The target is an FeS cluster biogenesis domain-containing protein from Lactobacillus. Its binding site consists largely of loops, with a short helical stretch and several strand residues, and the binder is an antibody Fv.

Target sequence: MSNSESVKMNVKAGAADKIKKSVKDGQVVLLSLNDGSNKYSNIAGSCAAGTRFQFVVLDQQDPDFSLRVENNAGLDLYTSPAEMQYLGNDLVVDEKNAAISLADDSGVIDAAMTVSENN

Starting design: VH: QVQLVQSGAEVKKPGASVKVSCKASGYTLTGGATHWVRQAPGQGLEWMGRIHSGGRFIKYAPRLQDRVTMTRDTSTSTVYMELSSLRSEDTAVYYCARDNKVLSESSERRQYWGQGTTVTVSS VL: DVVMTQSPLSLPVTLGQPASISCKSSQSLDDDDGYTFLNWFQQRPGQSPRRLIYKISNRDSGVPDRFSGSGSGTDFTLKISRVEAEDVGVYYCMQVSEYGPTFGQGTRLEIK

Co-folded model of the target and the binder:
């Protein structure tokens, strides 16, 4: 693929505020599966229906998460091809009832994402 | 050149199950969701559910959730919809649909539909 | 359950004249969350459905610019500025929300 492999995400103001509370200057954020498939996961892979994504806050970029996610919240945000296999177009991150949600053009994917501080 | 090709027509008895396939040709399934929509004779469209291409993040229509199962086979770029405990009211044309993945500003938004699979449930 | 109600159910139109199809939802779709919205579809006789409009007002690739969508809240409209013979078919609105998509009952457009 070409240099235009960027991903876009619309982070709504309430969600941006919640995520930024966990992000210090110079830190990077990952959009990561939380399903047992990678080292950041904190859920056993056999339990199915709930939250499958999280934001992971790191001091340094992880080279395994090299896909830059353009966003309107000023986050230094990355993901990987593994995550992109589950995601459609028009990614939106919103805050509703104090929970962070992720949706695409087919609807809500994860209604209760977490923000994890893994250094 | 992207096509969604569905399996052929089926005739079933009440109480049986049917499994309809939807195969993407012209590329490997990546990203986004495949939707299933059905249409009874002379009737409108009914959304049945969706499955994201990774085989997870499945949503079913509440009316059908006890009887419908959606699965995928990544190696063949094929998505399946299985409907169990068939009734005469399940007689319909079953369609699959999905969007292209737009990763570049030069890419255009497009939705692809299968040709439809007629399922007839009769005693 | 979000119920979508279309009007008219049958729409005879003279070639070259405009057409307008209304779609009303039982609940507001004004939640600017980015995942609550309305799409429009066309089904020509004997064919699979085709998406015309996504997210209220955006045309899918290859859809002629004589098709336009608008609306907010509970009231949505599909307009065809100049009806052509190829526009014969049934038109459906569909809402997308956290409760899952639902279609309107359809509007049959015919040339009179």
């Amino acid at each position: 693929m070409s240099n235009s492999e960027s991903v876009k995400m619309n982070v709504k103001a309430g969600a941006a505020d919640k995520i930024k509370k966990s992000v210090k200057d110079g830190q990077v954020v990952l959009l990561s599966l939380n399903d047992g498939s990678n080292k950041y996961s904190n859920i056993a892979g056999s339990c199915a229906a709930g939250t499958r994504f999280q934001f992971v806050v790191l001091d340094q970029q992880d080279p395994d998460f090299s896909l830059r996610v353009e966003n309107n919240a000023g986050l230094d945000l990355y993901t990987s091809p593994a995550e992109m296999q589950y995601l459609g177009n028009d990614l939106v991150v919103d805050e509703k009832n104090a929970a962070i949600s992720l949706a695409d053009d087919s609807g809500v994917i994860d209604a209760a994402m977490t923000v994890s501080e893994n250094n | 050149q992207v096509q969604l090709v569905q399996s052929g027509a089926e005739v079933k008895k009440p109480g049986a199950s049917v499994k309809v396939s939807c195969k993407a040709s012209g590329y490997t399934l990546t990203g986004g969701a495949t939707h299933w929509v059905r249409q009874a004779p002379g009737q409108g469209l009914e959304w049945m559910g969706r499955i994201h291409s990774g085989g997870r993040f499945i949503k079913y229509a509440p009316r059908l959730q006890d009887r419908v199962t959606m699965t995928r086979d990544t190696s063949t770029s094929t998505v399946y919809m299985e409907l169990s405990s068939l009734r005469s009211e399940d007689t319909a044309v079953y369609y699959c649909a999905r969007d292209n993945k737009v990763l570049s500003e030069s890419s255009e938004r497009r939705q692809y539909w299968g040709q439809g699979t007629t399922v007839t449930v009769s005693s | 359950d979000v119920v979508m109600t279309q009007s008219p159910l049958s729409l005879p139109v003279t070639l070259g004249q405009p057409a307008s199809i209304s779609c009303k939802s039982s609940q507001s779709l004004d939640d600017d969350d980015g995942y609550t919205f309305l799409n429009w579809f066309q089904q020509r006789p004997g064919q699979s459905p085709r998406r015309l409009i996504y997210k209220i007002s955006n045309r899918d690739s290859g859809v002629p610019d004589r098709f336009s969508g608008s609306g907010s809240g509970t009231d949505f409209t599909l307009k065809i500025s100049r009806v052509e013979a190829e526009d014969v078919g049934v038109y459906y609105c569909m809402q997308v929300s956290e409760y899952g998509p639902t279609f309107g009952q359809g509007t049959r457009l015919e040339i009179k």

All structures and binding outcomes here are computed, so experiments might show something different. Numbering is sequential along each chain, and binder residues are marked heavy or light. The starting design is the current lead until a variant outranks it.

## Trial 1

Does S to L at heavy position 104 make the binder less effective?

Result: No, it is predicted to be about equally effective, and the current lead stays. In CDR-H3, serine grazes target S4, while leucine grazes target S6 and E70. Neither makes a firm contact, and losing the salt bridge from heavy E105 to target K8 carries no evident cost.

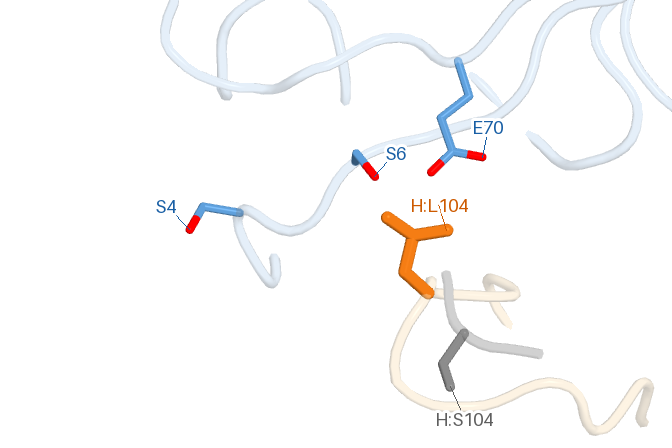
S to L at heavy position 104, with the old side chain gray, the new one orange, and target S4, S6 and E70 blue. Only one of the repeated predictions is pictured each time, with dashes for its possible hydrogen bonds; the discussion ignores those that don't recur across predictions.

## Trial 2

How would you characterise binding after V to N at light position 96?

Result: Predicted binding is unchanged, so the swap is dropped. This CDR-L3 valine has no lasting contact, whereas asparagine hydrogen-bonds to the backbone of target D105. The bond may only repay the cost of taking the amide out of water.

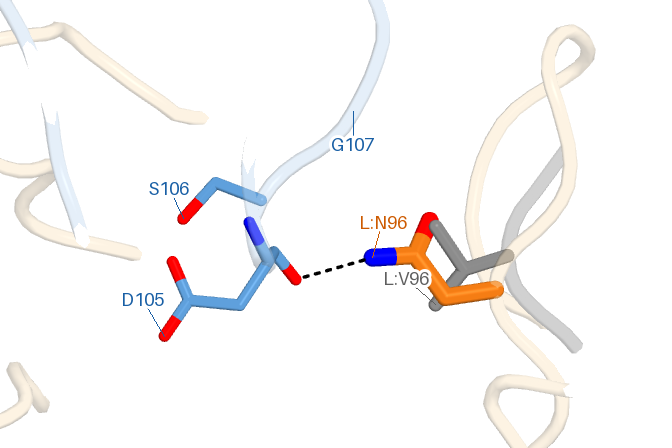
V to N at light position 96, with target D105, S106 and G107.

## Trial 3

Claim: a variant with K to G at heavy position 101 and R to Q at heavy position 109 binds about as well as the current lead. True or false?

Result: False; it is predicted to bind far worse and is discarded. In CDR-H3, heavy K101 hydrogen-bonds to the backbone of target L87 and G88, while heavy R109 rests against target N89 and forms salt bridges with target D90 and D105. Their replacements make only faint contact, and the binder shifts. Removing two positive charges near acidic loops probably hurts, though neither swap is tested alone.

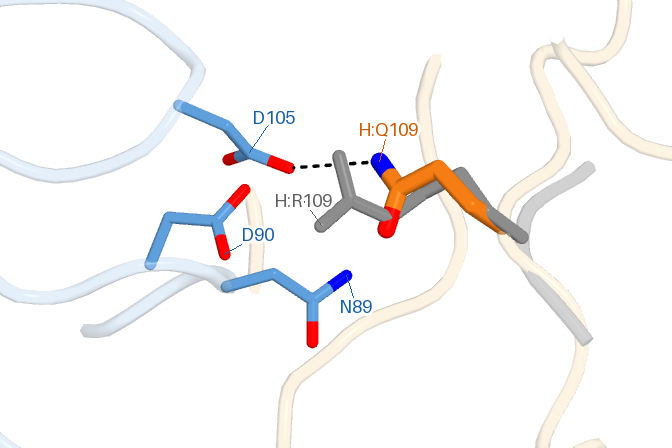
R to Q at heavy position 109, with target N89, D90 and D105.

## Trial 4

Does V to P at heavy position 102 weaken binding?

Result: No, modelled binding is about the same, and valine stays. This CDR-H3 valine lies against target N89 and hydrogen-bonds to it through its own backbone. Proline, which lacks a backbone NH, only brushes that residue. The contacts do not explain why the loss is tolerated.

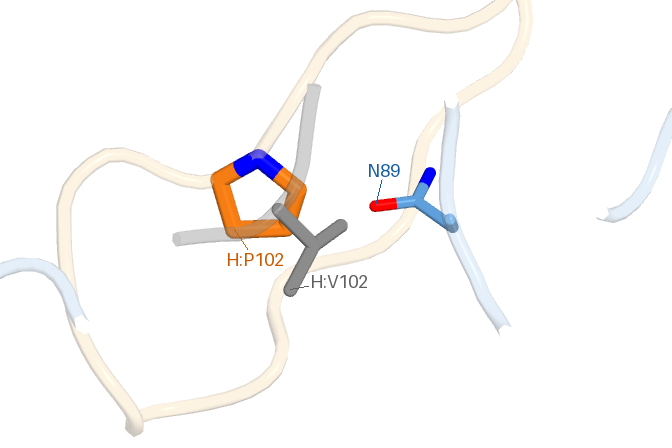
V to P at heavy position 102, with target N89.

## Trial 5

What is the binding outcome of P to I at light position 101?

Result: Predicted binding improves, and this variant becomes the current lead. The CDR-L3 proline has no stable contact, and isoleucine only skims target S106. In CDR-L1, light Y35 gains packing against target N10, and light F37 against target D90. Target K12 trades a hydrogen bond with the light D32 backbone for a salt bridge with light D31. The benefit may therefore be indirect, arising from how the light loops settle.

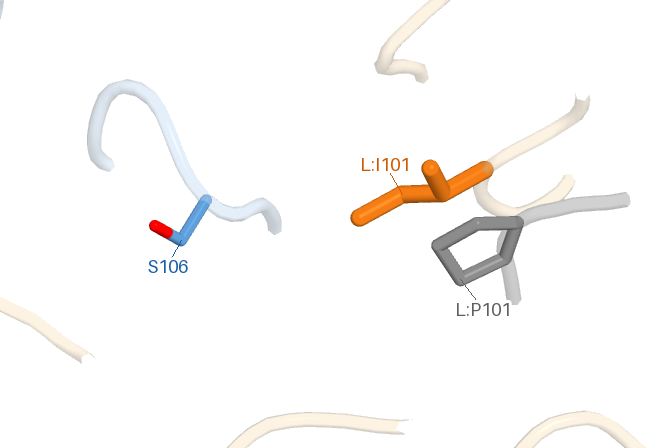
P to I at light position 101, with target S106.

## Trial 6

Claim: G to N at heavy position 31 plus Y to F at light position 35 leaves binding about level. True or false?

Result: True, as modelled, and neither swap is kept. In CDR-H1, asparagine packs against target M84, which glycine only grazes. In CDR-L1, phenylalanine retains tyrosine's contact with target V92 but loses target N10. A small gain and loss may cancel, or both may matter little.

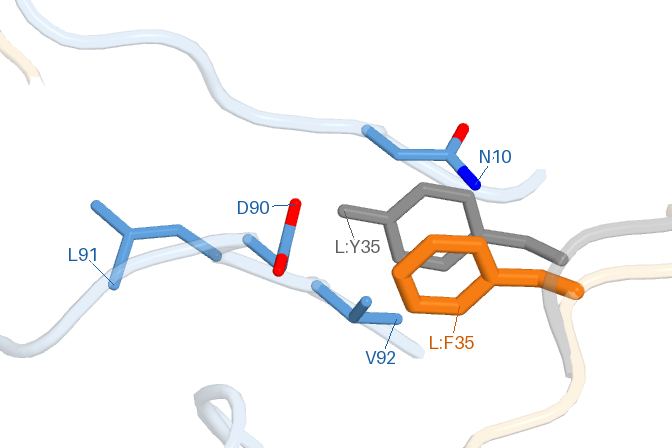
Y to F at light position 35, with target N10, D90, L91 and V92.

## Trial 7

Do S to L at heavy position 53 and V to K at heavy position 102 together make the binder less effective?

Result: Yes, it is predicted to be less effective, so the current lead stands. In CDR-H2, leucine loses serine's hydrogen bond to the target Q85 backbone, and neighbouring heavy G54 loses its own. In CDR-H3, lysine keeps the backbone bond to target N89 but gives up valine's packing. This trial cannot apportion the cost.

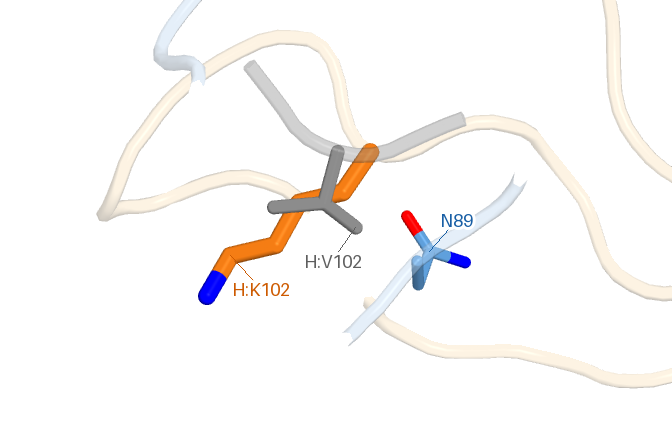
V to K at heavy position 102, with target N89.

## Trial 8

How would you characterise binding after N to E at heavy position 100?

Result: Computed binding is unchanged, and asparagine stays. Both residues bond to target N89 through the CDR-H3 backbone, which may leave the side chain free to vary. Heavy R109 loses its salt bridge to target D105 without an evident penalty.

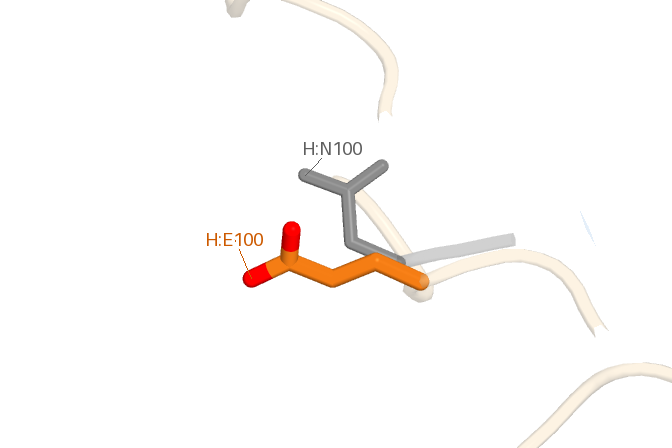
N to E at heavy position 100, with no target residue near enough to draw.

## Trial 9

Claim: the variant with G to K at heavy position 54 and the current lead bind about equally. True or false?

Result: True by prediction, so glycine stays. This CDR-H2 glycine bonds backbone to backbone with target Q85. Lysine also hydrogen-bonds to that residue and lies against target Q85 and Y86. Restraining a long, flexible side chain may offset the added contact.

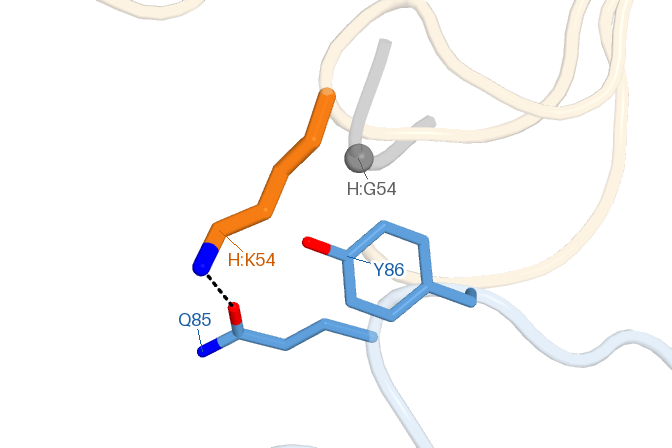
G to K at heavy position 54, with target Q85 and Y86.

## Trial 10

Does S to L at heavy position 53, on its own, weaken binding?

Result: No, expected binding is about equal, and the swap is set aside. Leucine replaces serine's hydrogen bond to target Q85 with packing against it. This suggests that the loss in trial 7 comes from heavy K102 or from the combination.

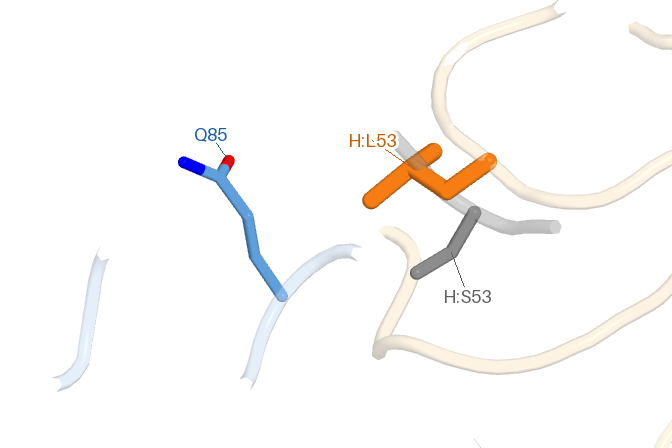
S to L at heavy position 53, with target Q85.

## Trial 11

What is the binding outcome of H to T at heavy position 52 with S to R at heavy position 104?

Result: Predicted binding improves, and both swaps enter the current lead. In CDR-H2, threonine keeps histidine's packing against target Y86 but loses its hydrogen bond to target D104. In CDR-H3, arginine brushes target S4 where serine brushes target S6. Heavy R50 gains a hydrogen bond to target S106 and heavy F57 reaches target L33, while other hydrogen bonds disappear. These mixed changes do not clearly explain the gain, and neither swap can be credited alone.

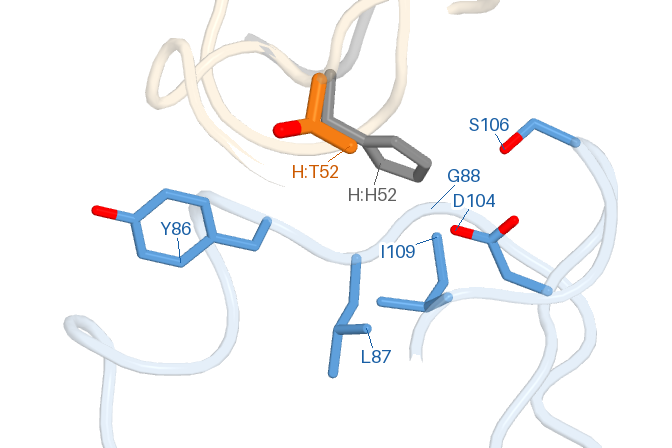
H to T at heavy position 52, with target residues including Y86, D104 and S106.

## Trial 12

Claim: N to D at heavy position 100 leaves binding about level with the current lead. True or false?

Result: True, as computed, and asparagine remains. Its backbone bond to target N89 is lost, and aspartate makes no lasting contact. Together with trial 8, this suggests a tolerant position.

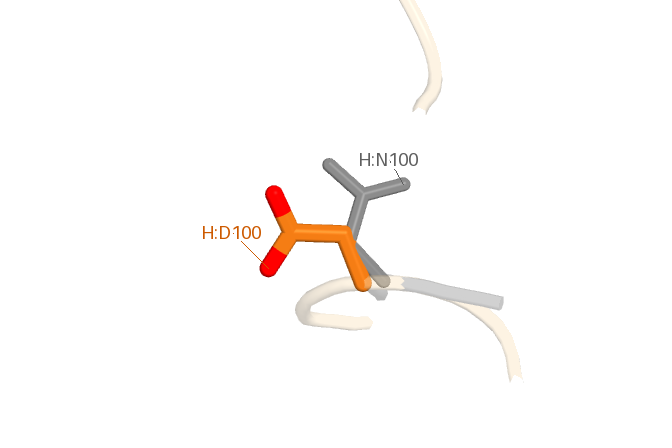
N to D at heavy position 100, with no target residue near enough to draw.

## Trial 13

Do G to D at heavy position 32 and L to V at heavy position 103 make the binder less effective?

Result: Yes, predicted binding is worse, and both are dropped. The CDR-H1 glycine bonds backbone to backbone with target L87, whereas aspartate merely grazes target G88 and N89. In CDR-H3, leucine skims target S6, and valine skims target E5 and S6. The lost backbone bond is the likelier cause, although the swaps are not tested separately.

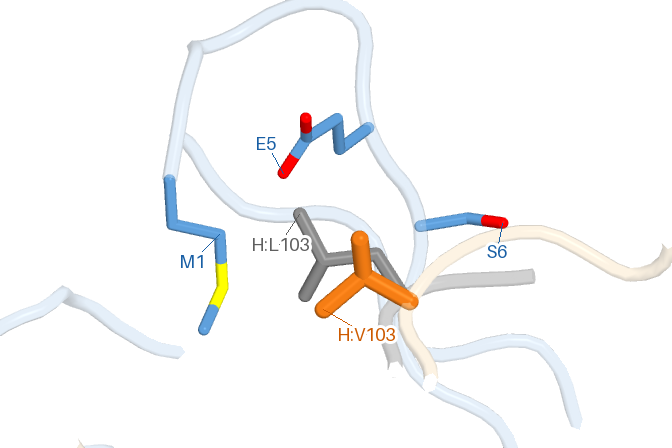
L to V at heavy position 103, with target M1, E5 and S6.

## Trial 14

How would you characterise binding after T to Y at heavy position 52?

Result: Modelled binding improves, making this the current lead. Threonine packs only against target Y86, while tyrosine spans target Y86, D104 and I109 and hydrogen-bonds to that aspartate. Nearby in CDR-H2, the backbones of heavy S53 and G54 gain bonds to target Q85 and Y86, respectively. A large ring with a polar tip plausibly suits this hydrophobic patch with its acidic edge.

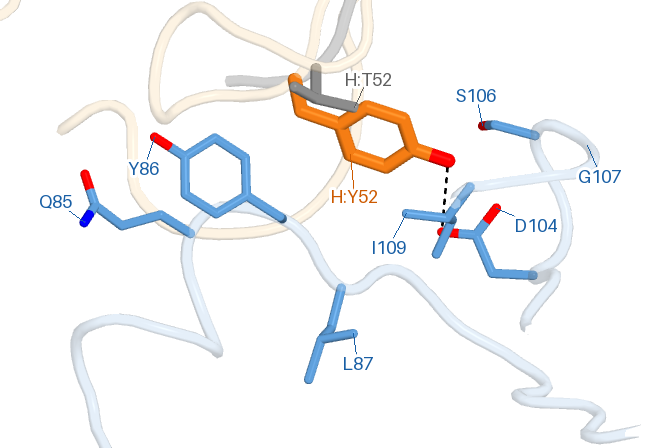
T to Y at heavy position 52, with target residues including Y86, D104 and I109.

## What the predictions favor

The best design comes from trial 14 and is predicted to bind far better than the start. It differs by P to I at light position 101, H to Y at heavy position 52 and S to R at heavy position 104.

Final design: VH: QVQLVQSGAEVKKPGASVKVSCKASGYTLTGGATHWVRQAPGQGLEWMGRIYSGGRFIKYAPRLQDRVTMTRDTSTSTVYMELSSLRSEDTAVYYCARDNKVLRESSERRQYWGQGTTVTVSS VL: DVVMTQSPLSLPVTLGQPASISCKSSQSLDDDDGYTFLNWFQQRPGQSPRRLIYKISNRDSGVPDRFSGSGSGTDFTLKISRVEAEDVGVYYCMQVSEYGITFGQGTRLEIK

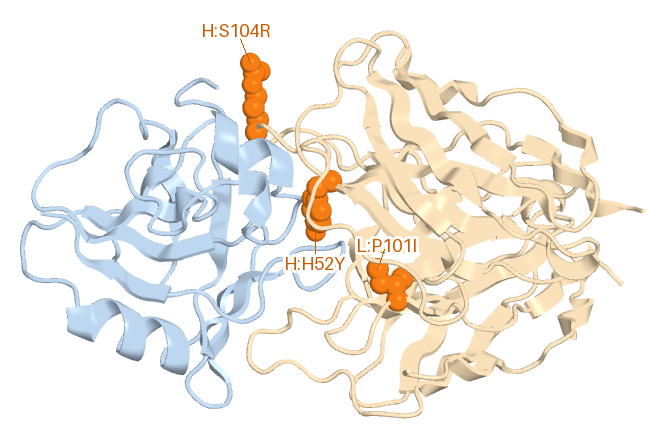
The final complex, with the target pale blue, the binder pale orange and side chains that differ from the start as orange spheres.

The predictions favor aromatic side chains, heavy Y52 and F57, over the patch around target Y86 and I109. They also favor positive charge facing the target's acids: heavy R109 pairs with target D90 and D105, light K55 with target D90, and heavy R56 with target D35. Small residues at heavy positions 32, 53 and 54 supply backbone bonds along target Q85 to L87, though the latter two each tolerate a larger side chain. Isoleucine is preferred to proline at light position 101, apparently for indirect reasons.

The paired swaps to avoid are removing heavy K101 and R109 together, combining heavy L53 with K102, and combining heavy D32 with V103. An extra hydrogen bond or packing contact does not by itself ensure better predicted binding.